# Side-chain changes in a nanobody directed at SsrA-binding protein

The site examined here on bacterial SsrA-binding protein poses a mixed chemical problem. Much of it is loop, where aliphatic side chains lie among polar groups and alanines and glycine offer little to grip. The adjoining helices carry positively charged residues. A binder has to cover the nonpolar patches while satisfying any polar groups it buries.

Target sequence: MAAPVILNRKALHDYAILERYVGGLVLTGPEVKSLRAGAAHLQEAFCTFKEGELYLVNLYIAPYERAGYVEQAARRPRKVLLTRAELERLRGRLTQKGLTLIPLKLFFSERGWAKVELGLAEGKRKYDKRQALREREERREMERLQKRYRA

Starting nanobody (VHH): EVQLLESGGGLVQPGGSLRLSCAASGRTSSIYVMGWFRQAPGKGREFVATIFTRVGTAYYGDSVKGRFTISRDNSKNTAYLQMNSLRAEDTAVYYCAAMVVVESDLNSPEYYDYWGQGTQVTVSS

A model of the two together, with the target as the first chain:
């Protein structure tokens, strides 16, 4: 059976996609199993840079084992693997206001590696639940970094 | 192709319970998500609950959290909705739905690929 593709068609309604990138997605073994079972969604997920690396935040992957005895952060940040040239380009583009980097689909390559298609996106709507969530997540991460590096 | 058949609806008093079943047939191995939606007269289809069938993780609409439980029995290709502490506002036609192409918006009826014909649930004293 072919592995599932996890889509995010609502994002195409909310955003104009300017550029697309395909990167590797660094997952744990249990997360790979959940993704192969189709148990993931991209709603309100987005990418941000952390210490020079690109992360996909708020991506939901359901715990593979029964919940309640295996602690796995279902929305933990996951590293995205792109070429250095792509990372530098995206870092420059994301300084422009109104641009964000969002996942459009998750899939597996022919060789079985988890992949994510990303869209460099410009918003179409005045207000969006995703925008509010992104601002909240960015504030939380900034607060965590400030606490970690307070001196 | 997938066919879905709901059962278990009926008339119940407030505070009562019902259990809905949704039996899937056809290419059931292609199903990744099953869910329940409901439609009261004059309203659109409201998200009730959904489950990732292969891992068992479930999600609920805010109006039913704590009262309804979705589950599945993969050996029977059947999803269940246990409805407890029923209220008058739960009165609706309940529809089973399934995804074979997984979409990230689990709460929107437009992304479910297959639908049953619905079963009526009426909560009245």
């Amino acid at each position: 059976m072919a592995a599932p593709v996890i889509l995010n068609r609502k994002a195409l309604h909310d955003y104009a996609i300017l550029e697309r990138y395909v990167g590797g997605l660094v997952l744990t073994g249990p997360e790979v199993k959940s993704l192969r079972a189709g148990a993931a969604h991209l709603q309100e997920a987005f990418c941000t840079f952390k210490e020079g690396e690109l992360y996909l935040v708020n991506l939901y992957i359901a715990p593979y084992e029964r919940a309640g005895y295996v602690e796995q952060a279902a929305r933990r940040p996951r590293k995205v693997l792109l070429t250095r040239a792509e990372l530098e380009r995206l870092r420059g583009r994301l300084t422009q206001k109104g641009l964000t980097l969002i996942p459009l689909k998750l899939f597996f390559s022919e060789r079985g590696w988890a992949k994510v298609e990303l869209g460099l996106a410009e918003g179409k709507r005045k207000y969006d639940k995703r925008q509010a969530l992104r601002e909240r997540e960015e504030r939380r991460e900034m607060e965590r970094l400030q606490k970690r590096y307070r001196a | 192709e997938v066919q879905l058949l709901e059962s278990g609806g009926g008339l119940v008093q407030p505070g009562g319970s019902l259990r809905l079943s949704c039996a899937a047939s056809g290419r059931t191995s292609s199903i990744y998500v099953m869910g329940w939606f409901r439609q009261a007269p004059g309203k659109g289809r409201e998200f009730v609950a959904t489950i990732f069938t292969r891992v068992g993780t479930a999600y609920y609409g805010d109006s039913v959290k704590g009262r309804f439980t979705i589950s599945r029995d993969n050996s029977k290709n059947t999803a269940y909705l246990q409805m407890n502490s029923l209220r008058a506002e739960d009165t609706a036609v309940y529809y089973c739905a399934a995804m074979v192409v997984v979409e990230s918006d689990l709460n929107s009826p437009e992304y479910y690929d297959y639908w049953g014909q619905g079963t009526q649930v009426t909560v009245s004293s």

Residues are numbered sequentially along each chain, with no antibody numbering scheme. Every structure, and every rise, fall or tie in rank, comes from computation and not from experiment.

In the starting model, the binder's CDR3 runs along target residues Ile6 to Arg9 and reaches His41 and Leu42. CDR1 and CDR2 cover target residues Ala37 to Ala40, extending to Pro4 and Tyr60, respectively. Each variant is built from and compared with the incumbent, the best design so far, which is initially the starting nanobody.

## Y32L and F52Y

Combining Y32L in CDR1 with F52Y in CDR2 gives a variant that ranks far lower. Binder Tyr32 spans the target's Pro4, Ala37 and Gly38, whereas leucine reaches only Pro4. Tyr52 keeps the phenylalanine's contacts with target Gly38 and Ala39 but leaves Ala40.

Binder Val55 gains target Tyr64, but CDR3 suffers: Glu103 and Ser104 lose hydrogen bonds to the backbone of target Arg9 and Leu7, respectively, and Ser104 leaves His41. This variant alone cannot divide the loss between the mutations, and neither is kept.

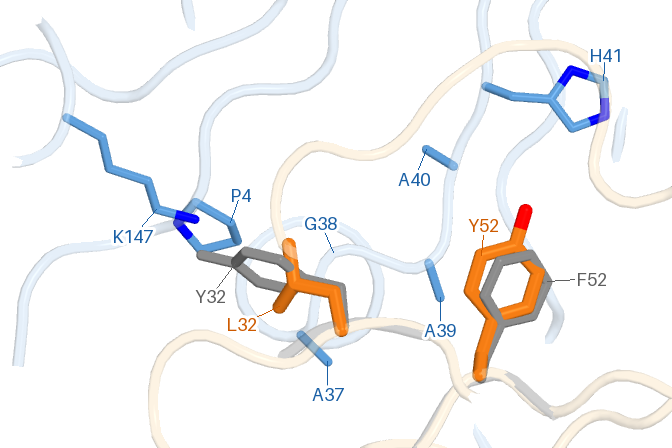
Y32L and F52Y near target Pro4 and Ala37 to His41, with the earlier binder laid onto the new pose, old side chains in gray, new ones in orange and target residues in blue. Each close-up shows one of several predicted models, with close polar atoms joined by dashes; the discussion ignores those that don't recur across predictions.

## V102W

V102W, in CDR3, ranks far lower and is discarded. In the incumbent, Val102 rests against target Ile6 and pairs its backbone with that of Leu7. The variant has no reliable modelled pose. A plausible inference is that the indole is too bulky for a place where the main chains must approach closely.

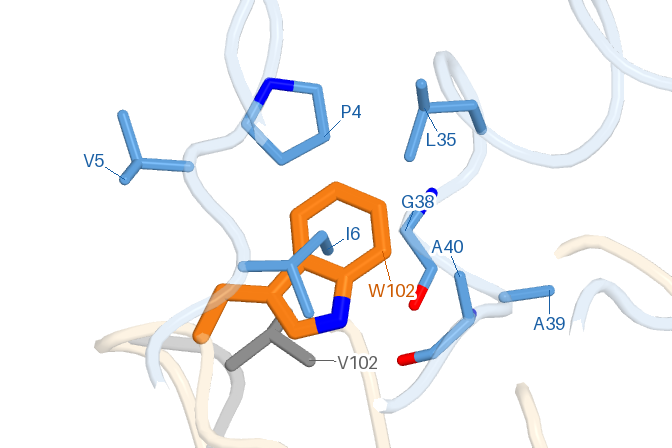
V102W near target Pro4, Val5, Ile6 and Gly38, with the variant laid onto the earlier design's pose.

## Y32T and L106I

With Y32T in CDR1 and L106I in CDR3, the design ranks far below the incumbent. Its pose is too uncertain to assign new contacts. Threonine probably cannot span target Pro4, Ala37 and Gly38 as the tyrosine ring does, while binder Leu106 only grazes target His41 and Gln43 to begin with. Position 32 is thus the likelier cause, though it is not isolated. Both mutations are dropped.

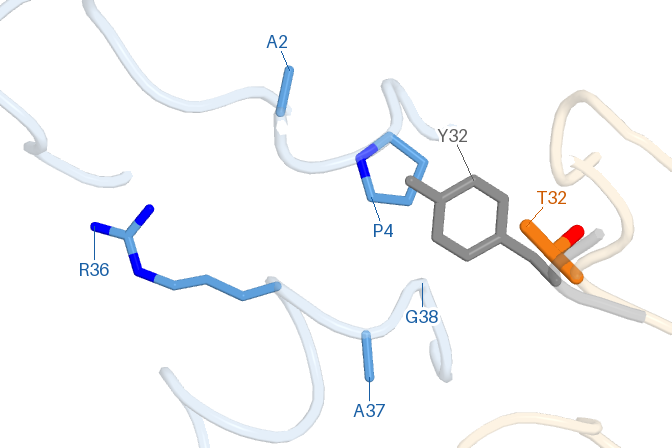
Y32T beside target Pro4, Arg36, Ala37 and Gly38.

## V55S and T57F

The CDR2 pair V55S and T57F also ranks far lower, and the incumbent stands. Serine gives up the nonpolar surface that Val55 sets against target Ala39. Phenylalanine adds a large ring where Thr57 only brushes target Tyr60, Ala62 and Pro63. Either lost packing or crowding could be responsible, and the model yields no dependable pose to distinguish them.

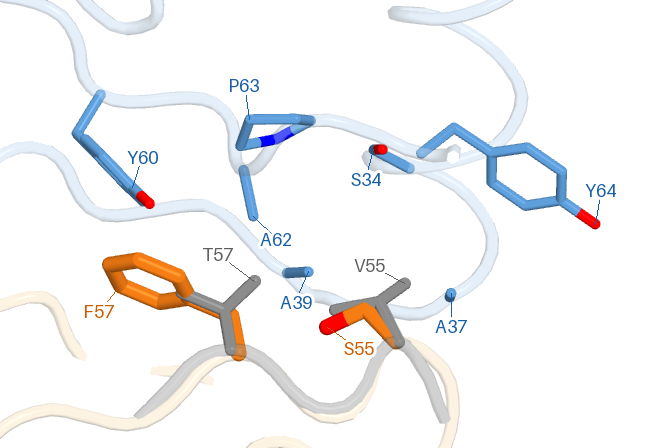
V55S and T57F near target Ala39, Tyr60, Ala62 and Pro63, with the variant laid onto the earlier design's pose.

## T57S and Y59H

T57S with Y59H, both in CDR2, ranks higher and becomes the incumbent. Ser57, like the threonine, makes only glancing contact with target Tyr60, Ala62 and Pro63. His59 still lies against target Tyr60 but lacks the hydrogen bond that Tyr59 makes to it. That bond is evidently dispensable in this combination, but the contacts do not explain the gain or show which mutation supplies it.

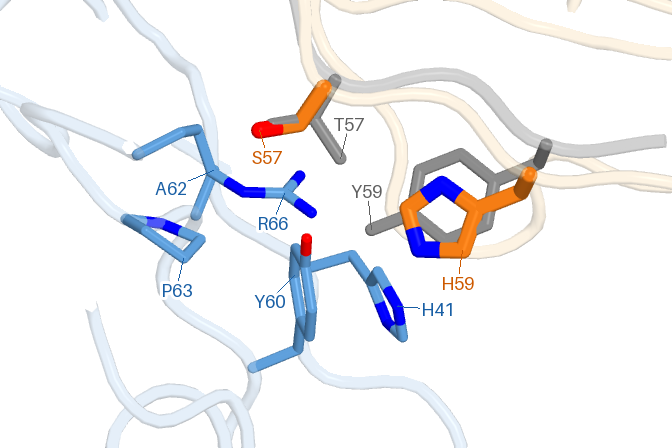
T57S and Y59H beside target His41, Tyr60, Ala62 and Pro63.

## F52Y and E103S

Pairing F52Y with the CDR3 mutation E103S leaves the design ranked far lower, so neither is adopted. The incumbent's Phe52 touches target Ala39, Ala40 and Tyr60, while Tyr52 sits against Gly38 and Ala39.

Binder Glu103 contacts target Leu7 and Arg9, forming a salt bridge with the arginine and a hydrogen bond to its backbone. Short, neutral serine makes neither bond and hardly reaches either residue. Binder Ser104 also trades its hydrogen bond to the target's Leu42 backbone for one to Asn8. Loss of the charge pair is a reasonable suspect.

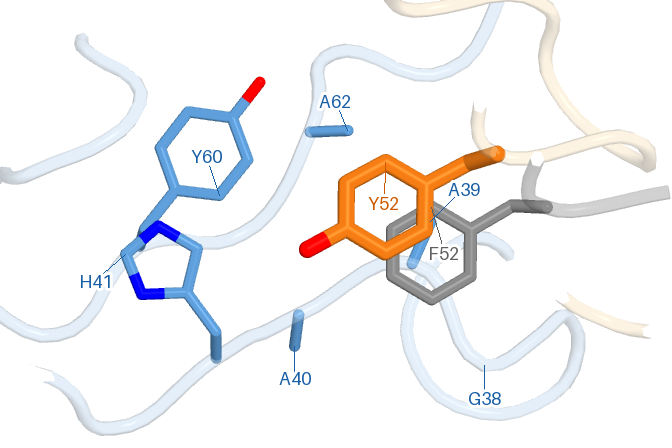
F52Y beside target Gly38, Ala39, Ala40 and Tyr60.

## S104H and D105N

The adjacent CDR3 mutations S104H and D105N rank far lower together and are not kept. In the incumbent, Ser104 pairs main chain to main chain with target Leu7, hydrogen-bonds to the backbones of Leu7 and Leu42, and nestles against Asn8, His41 and Leu42. Binder Asp105 touches target Lys10.

The variant cannot be placed with confidence. Histidine may be too large for the serine's niche, and asparagine removes a negative charge beside a lysine, so both could contribute.

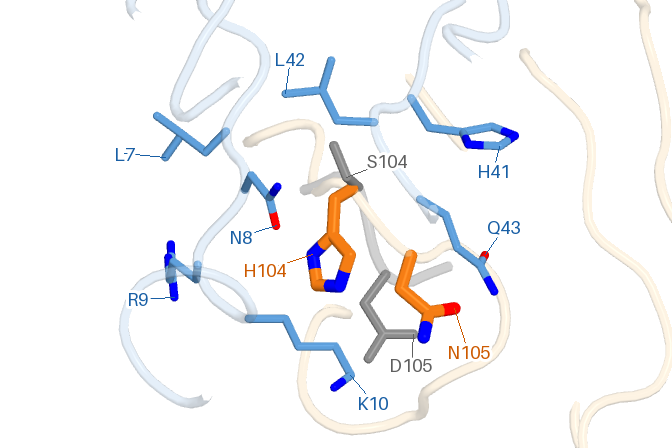
S104H and D105N among target Leu7 to Lys10 and His41 to Gln43.

## Y111F

On its own, Y111F in CDR3 ranks lower, and tyrosine is retained. Phenylalanine preserves the contact with target Arg9 and adds one with Lys10, so the contacts do not account for the decline. The missing hydroxyl may suit these charged surroundings, although no hydrogen bond from it to the target is evident.

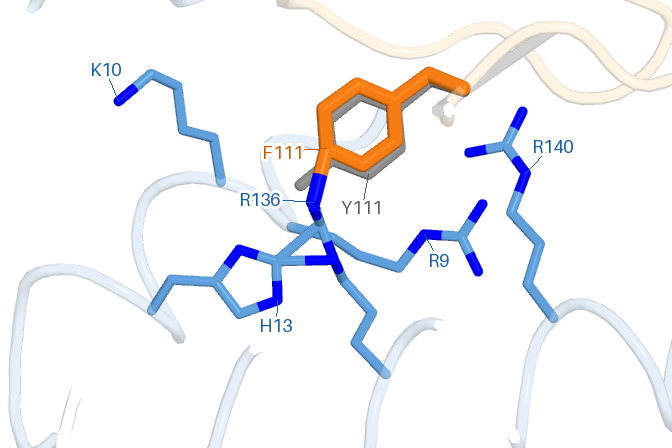
Y111F near target Arg9, Lys10, His13 and Arg136, with the earlier binder laid onto the new pose.

## F52Y

As a single mutation, F52Y ranks higher and is carried forward. The ring shifts from target Ala39, Ala40 and Tyr60 to Gly38 and Ala39. Binder Val55 gains target Tyr64, and binder Asp105 gains target Gln43. The hydroxyl shows no hydrogen bond to the target, so the benefit may come from a small adjustment in how the binder sits.

This variant differs from the F52Y and E103S pair only at position 103, which assigns that pair's large loss to E103S.

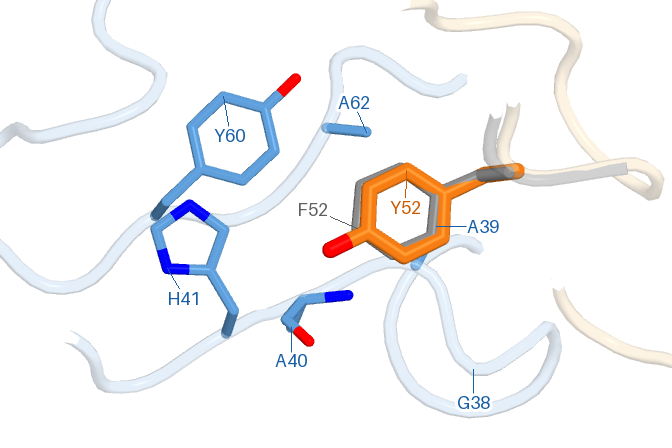
F52Y beside target Gly38, Ala39, Ala40 and Tyr60.

## Y32L

Adding Y32L to the new incumbent ranks far lower, so Tyr32 stays. Leucine again holds only target Pro4, abandoning Ala37 and Gly38. Binder Val102 picks up target Gly38, while Asp105 loses target Gln43.

Y32L is therefore harmful by itself and probably explains the earlier loss alongside F52Y. Nonpolar character seems insufficient here without the ring's reach and flat face.

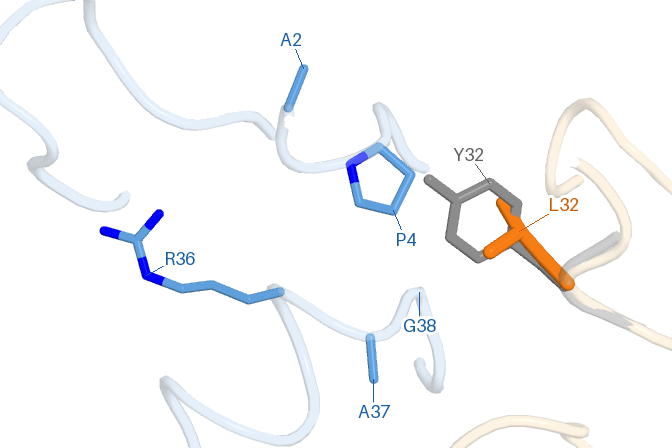
Y32L beside target Pro4, Arg36, Ala37 and Gly38.

## E103D and L106F

E103D and L106F, both in CDR3, produce a higher-ranking variant that takes over as incumbent. Though shorter, Asp103 preserves the glutamate's contacts with target Leu7 and Arg9, including the salt bridge and the hydrogen bond to the arginine's backbone. Phe106 lies against target His41 and Gln43, which leucine only skims.

Target Gln43 also gains hydrogen bonds from binder Asn107 and the backbone of Ser104. Meanwhile, binder Tyr32 and Tyr52 lose target Gly38, and Ser104 loses target Asn8. Fuller engagement of His41 and Gln43 with the charge pair intact plausibly outweighs these losses, but neither mutation can be credited separately.

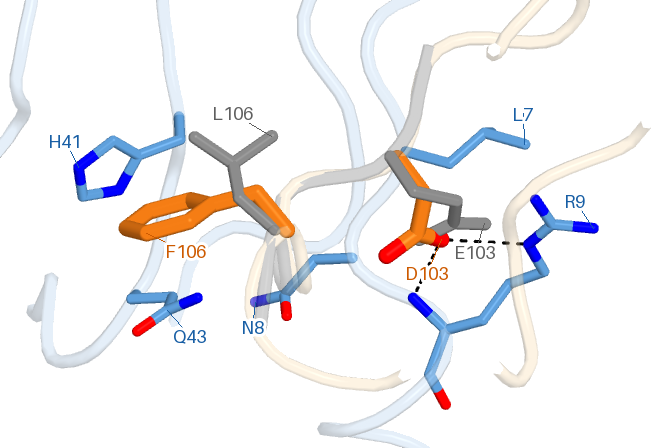
E103D and L106F beside target Leu7, Arg9, His41 and Gln43.

## R54W

R54W, in CDR2, ranks about level with the incumbent and is not adopted. Arginine touches target Ala37, whereas tryptophan meets target Met1. The exchange of one apparently peripheral contact for another suggests that the positive charge matters little here.

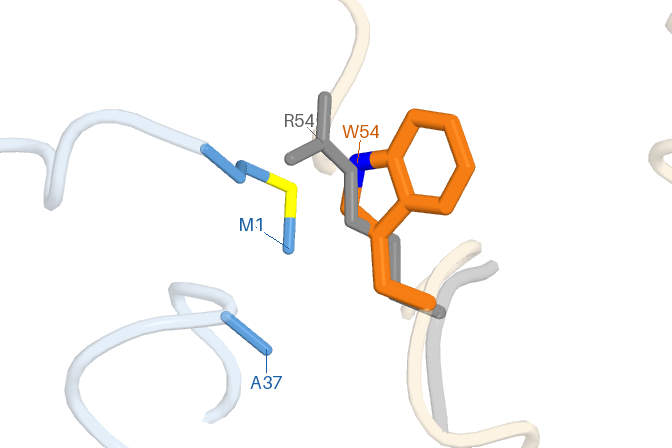
R54W near target Met1 and Ala37.

## T53V

The rank is essentially unchanged by T53V in CDR2, and threonine remains. Neither residue makes a persistent contact with the target. Replacing a hydroxyl with a methyl preserves the side chain's shape and appears to leave the interface undisturbed.

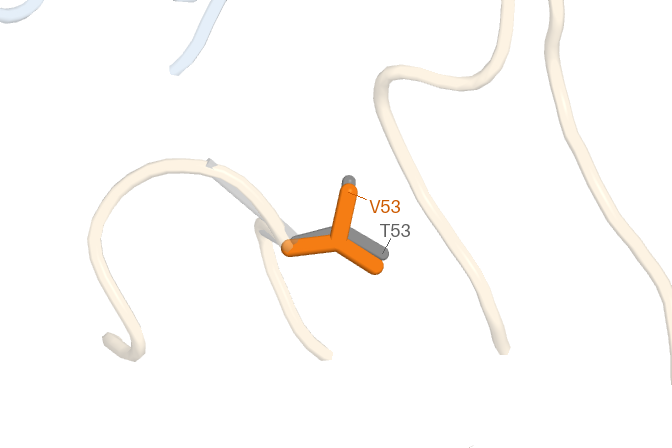
T53V, with no target residue close enough to be drawn.

## S104Y and Y111L

A variant carrying S104Y and Y111L in CDR3 ranks far lower and is set aside. Tyr104 spreads across target Asn8, Lys10, His41, Leu42 and Gln43 but loses all of the serine's hydrogen bonds to Leu7, Leu42 and Gln43. Leu111 scarcely reaches target Arg9, against which the tyrosine rests.

Elsewhere, binder Tyr32 and Tyr52 regain target Gly38, and Val101 meets Leu7. However, binder Val102 leaves target Pro4, and Phe106 and Asn107 both release Gln43. Broader contact at position 104 appears a poor substitute for hydrogen bonds, although Y111L may share responsibility.

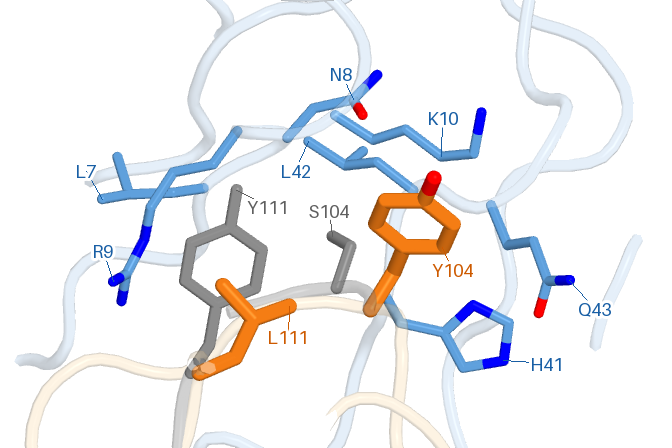
S104Y and Y111L near target Leu7 to Lys10 and His41 to Gln43.

## Y32E and S104N

Y32E in CDR1 with S104N in CDR3 falls far lower in rank, and both are rejected. No trustworthy pose emerges. Glutamate replaces the ring covering target Pro4 and Ala37 with a charge poorly suited to those nonpolar residues. Asparagine can form hydrogen bonds, but may be too large to reproduce the serine's geometry at target Leu7 and Leu42. Their separate effects are unresolved.

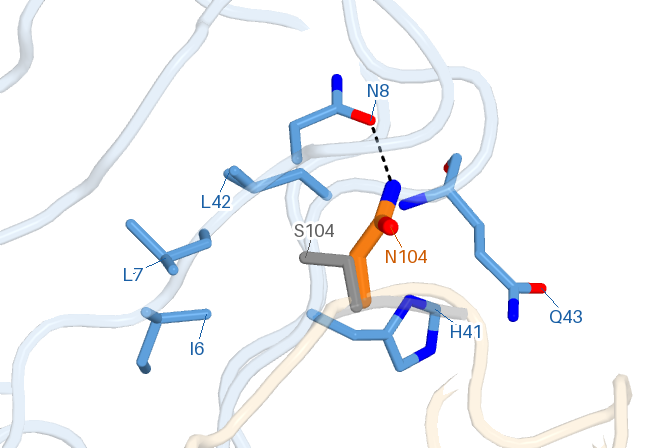
S104N among target Leu7, Asn8, His41, Leu42 and Gln43.

## S57P and Y111F

S57P in CDR2 with Y111F in CDR3 ranks lower, leaving the incumbent in place. Proline settles against target Tyr60, which serine only brushes, and Phe111 keeps the contact with target Arg9. Binder Tyr52 regains target Gly38, but Phe106 loses target Gln43. Because Y111F alone also lowers the rank, the decline need not reflect the proline.

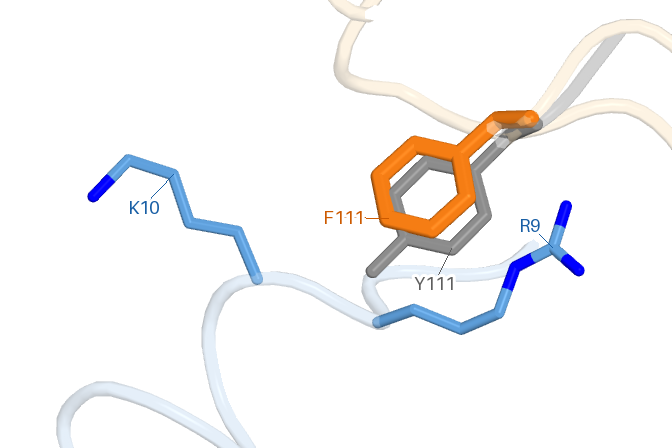
Y111F near target Arg9 and Lys10, with the earlier binder laid onto the new pose.

## The resulting design

The best design carries F52Y, T57S, Y59H, E103D and L106F. It ranks far higher than the starting nanobody, and its interface is predicted with confidence.

Final sequence: EVQLLESGGGLVQPGGSLRLSCAASGRTSSIYVMGWFRQAPGKGREFVATIYTRVGSAHYGDSVKGRFTISRDNSKNTAYLQMNSLRAEDTAVYYCAAMVVVDSDFNSPEYYDYWGQGTQVTVSS

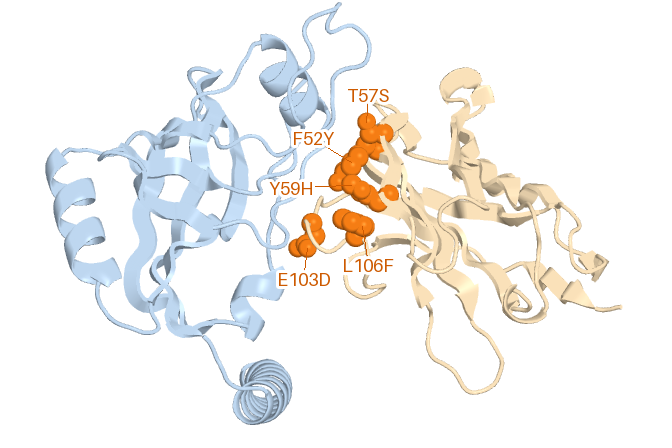
The whole final complex, with the target in pale blue, the binder in pale orange and side chains that differ from the start as orange spheres.

## What the predictions favor at this site

The predictions favor a CDR3 that fits closely against the target's backbone. Compact Val102 pairs with target Leu7 and contacts Pro4 and Ile6, while Ser104 hydrogen-bonds to Leu7, Leu42 and Gln43. Tryptophan at 102 is strongly disfavored. So is every variant with a larger residue at 104, though each includes a second mutation.

Target Arg9 favors a carboxylate at binder position 103 and tyrosine over phenylalanine at 111. Phe106, introduced together with Asp103, covers target His41 and Gln43, supported by Asn107. Binder Glu110 forms a salt bridge with target Arg136 in the final model, but its contribution is untested.

Outside CDR3, the preferred residues are tyrosine at 32, over target Pro4 and Ala37, and tyrosine at 52, over Ala39 and Tyr60. Ser57 and His59 are favored as a pair, with the histidine against target His41 and Tyr60. Val55 covers target Ala39, and positions 53 and 54 tolerate the substitutions tried.

The changes to avoid are removing the ring at 32, the charge at 103 or the hydroxyl at 111, combining V55S with T57F, and adding bulk where the two backbones meet.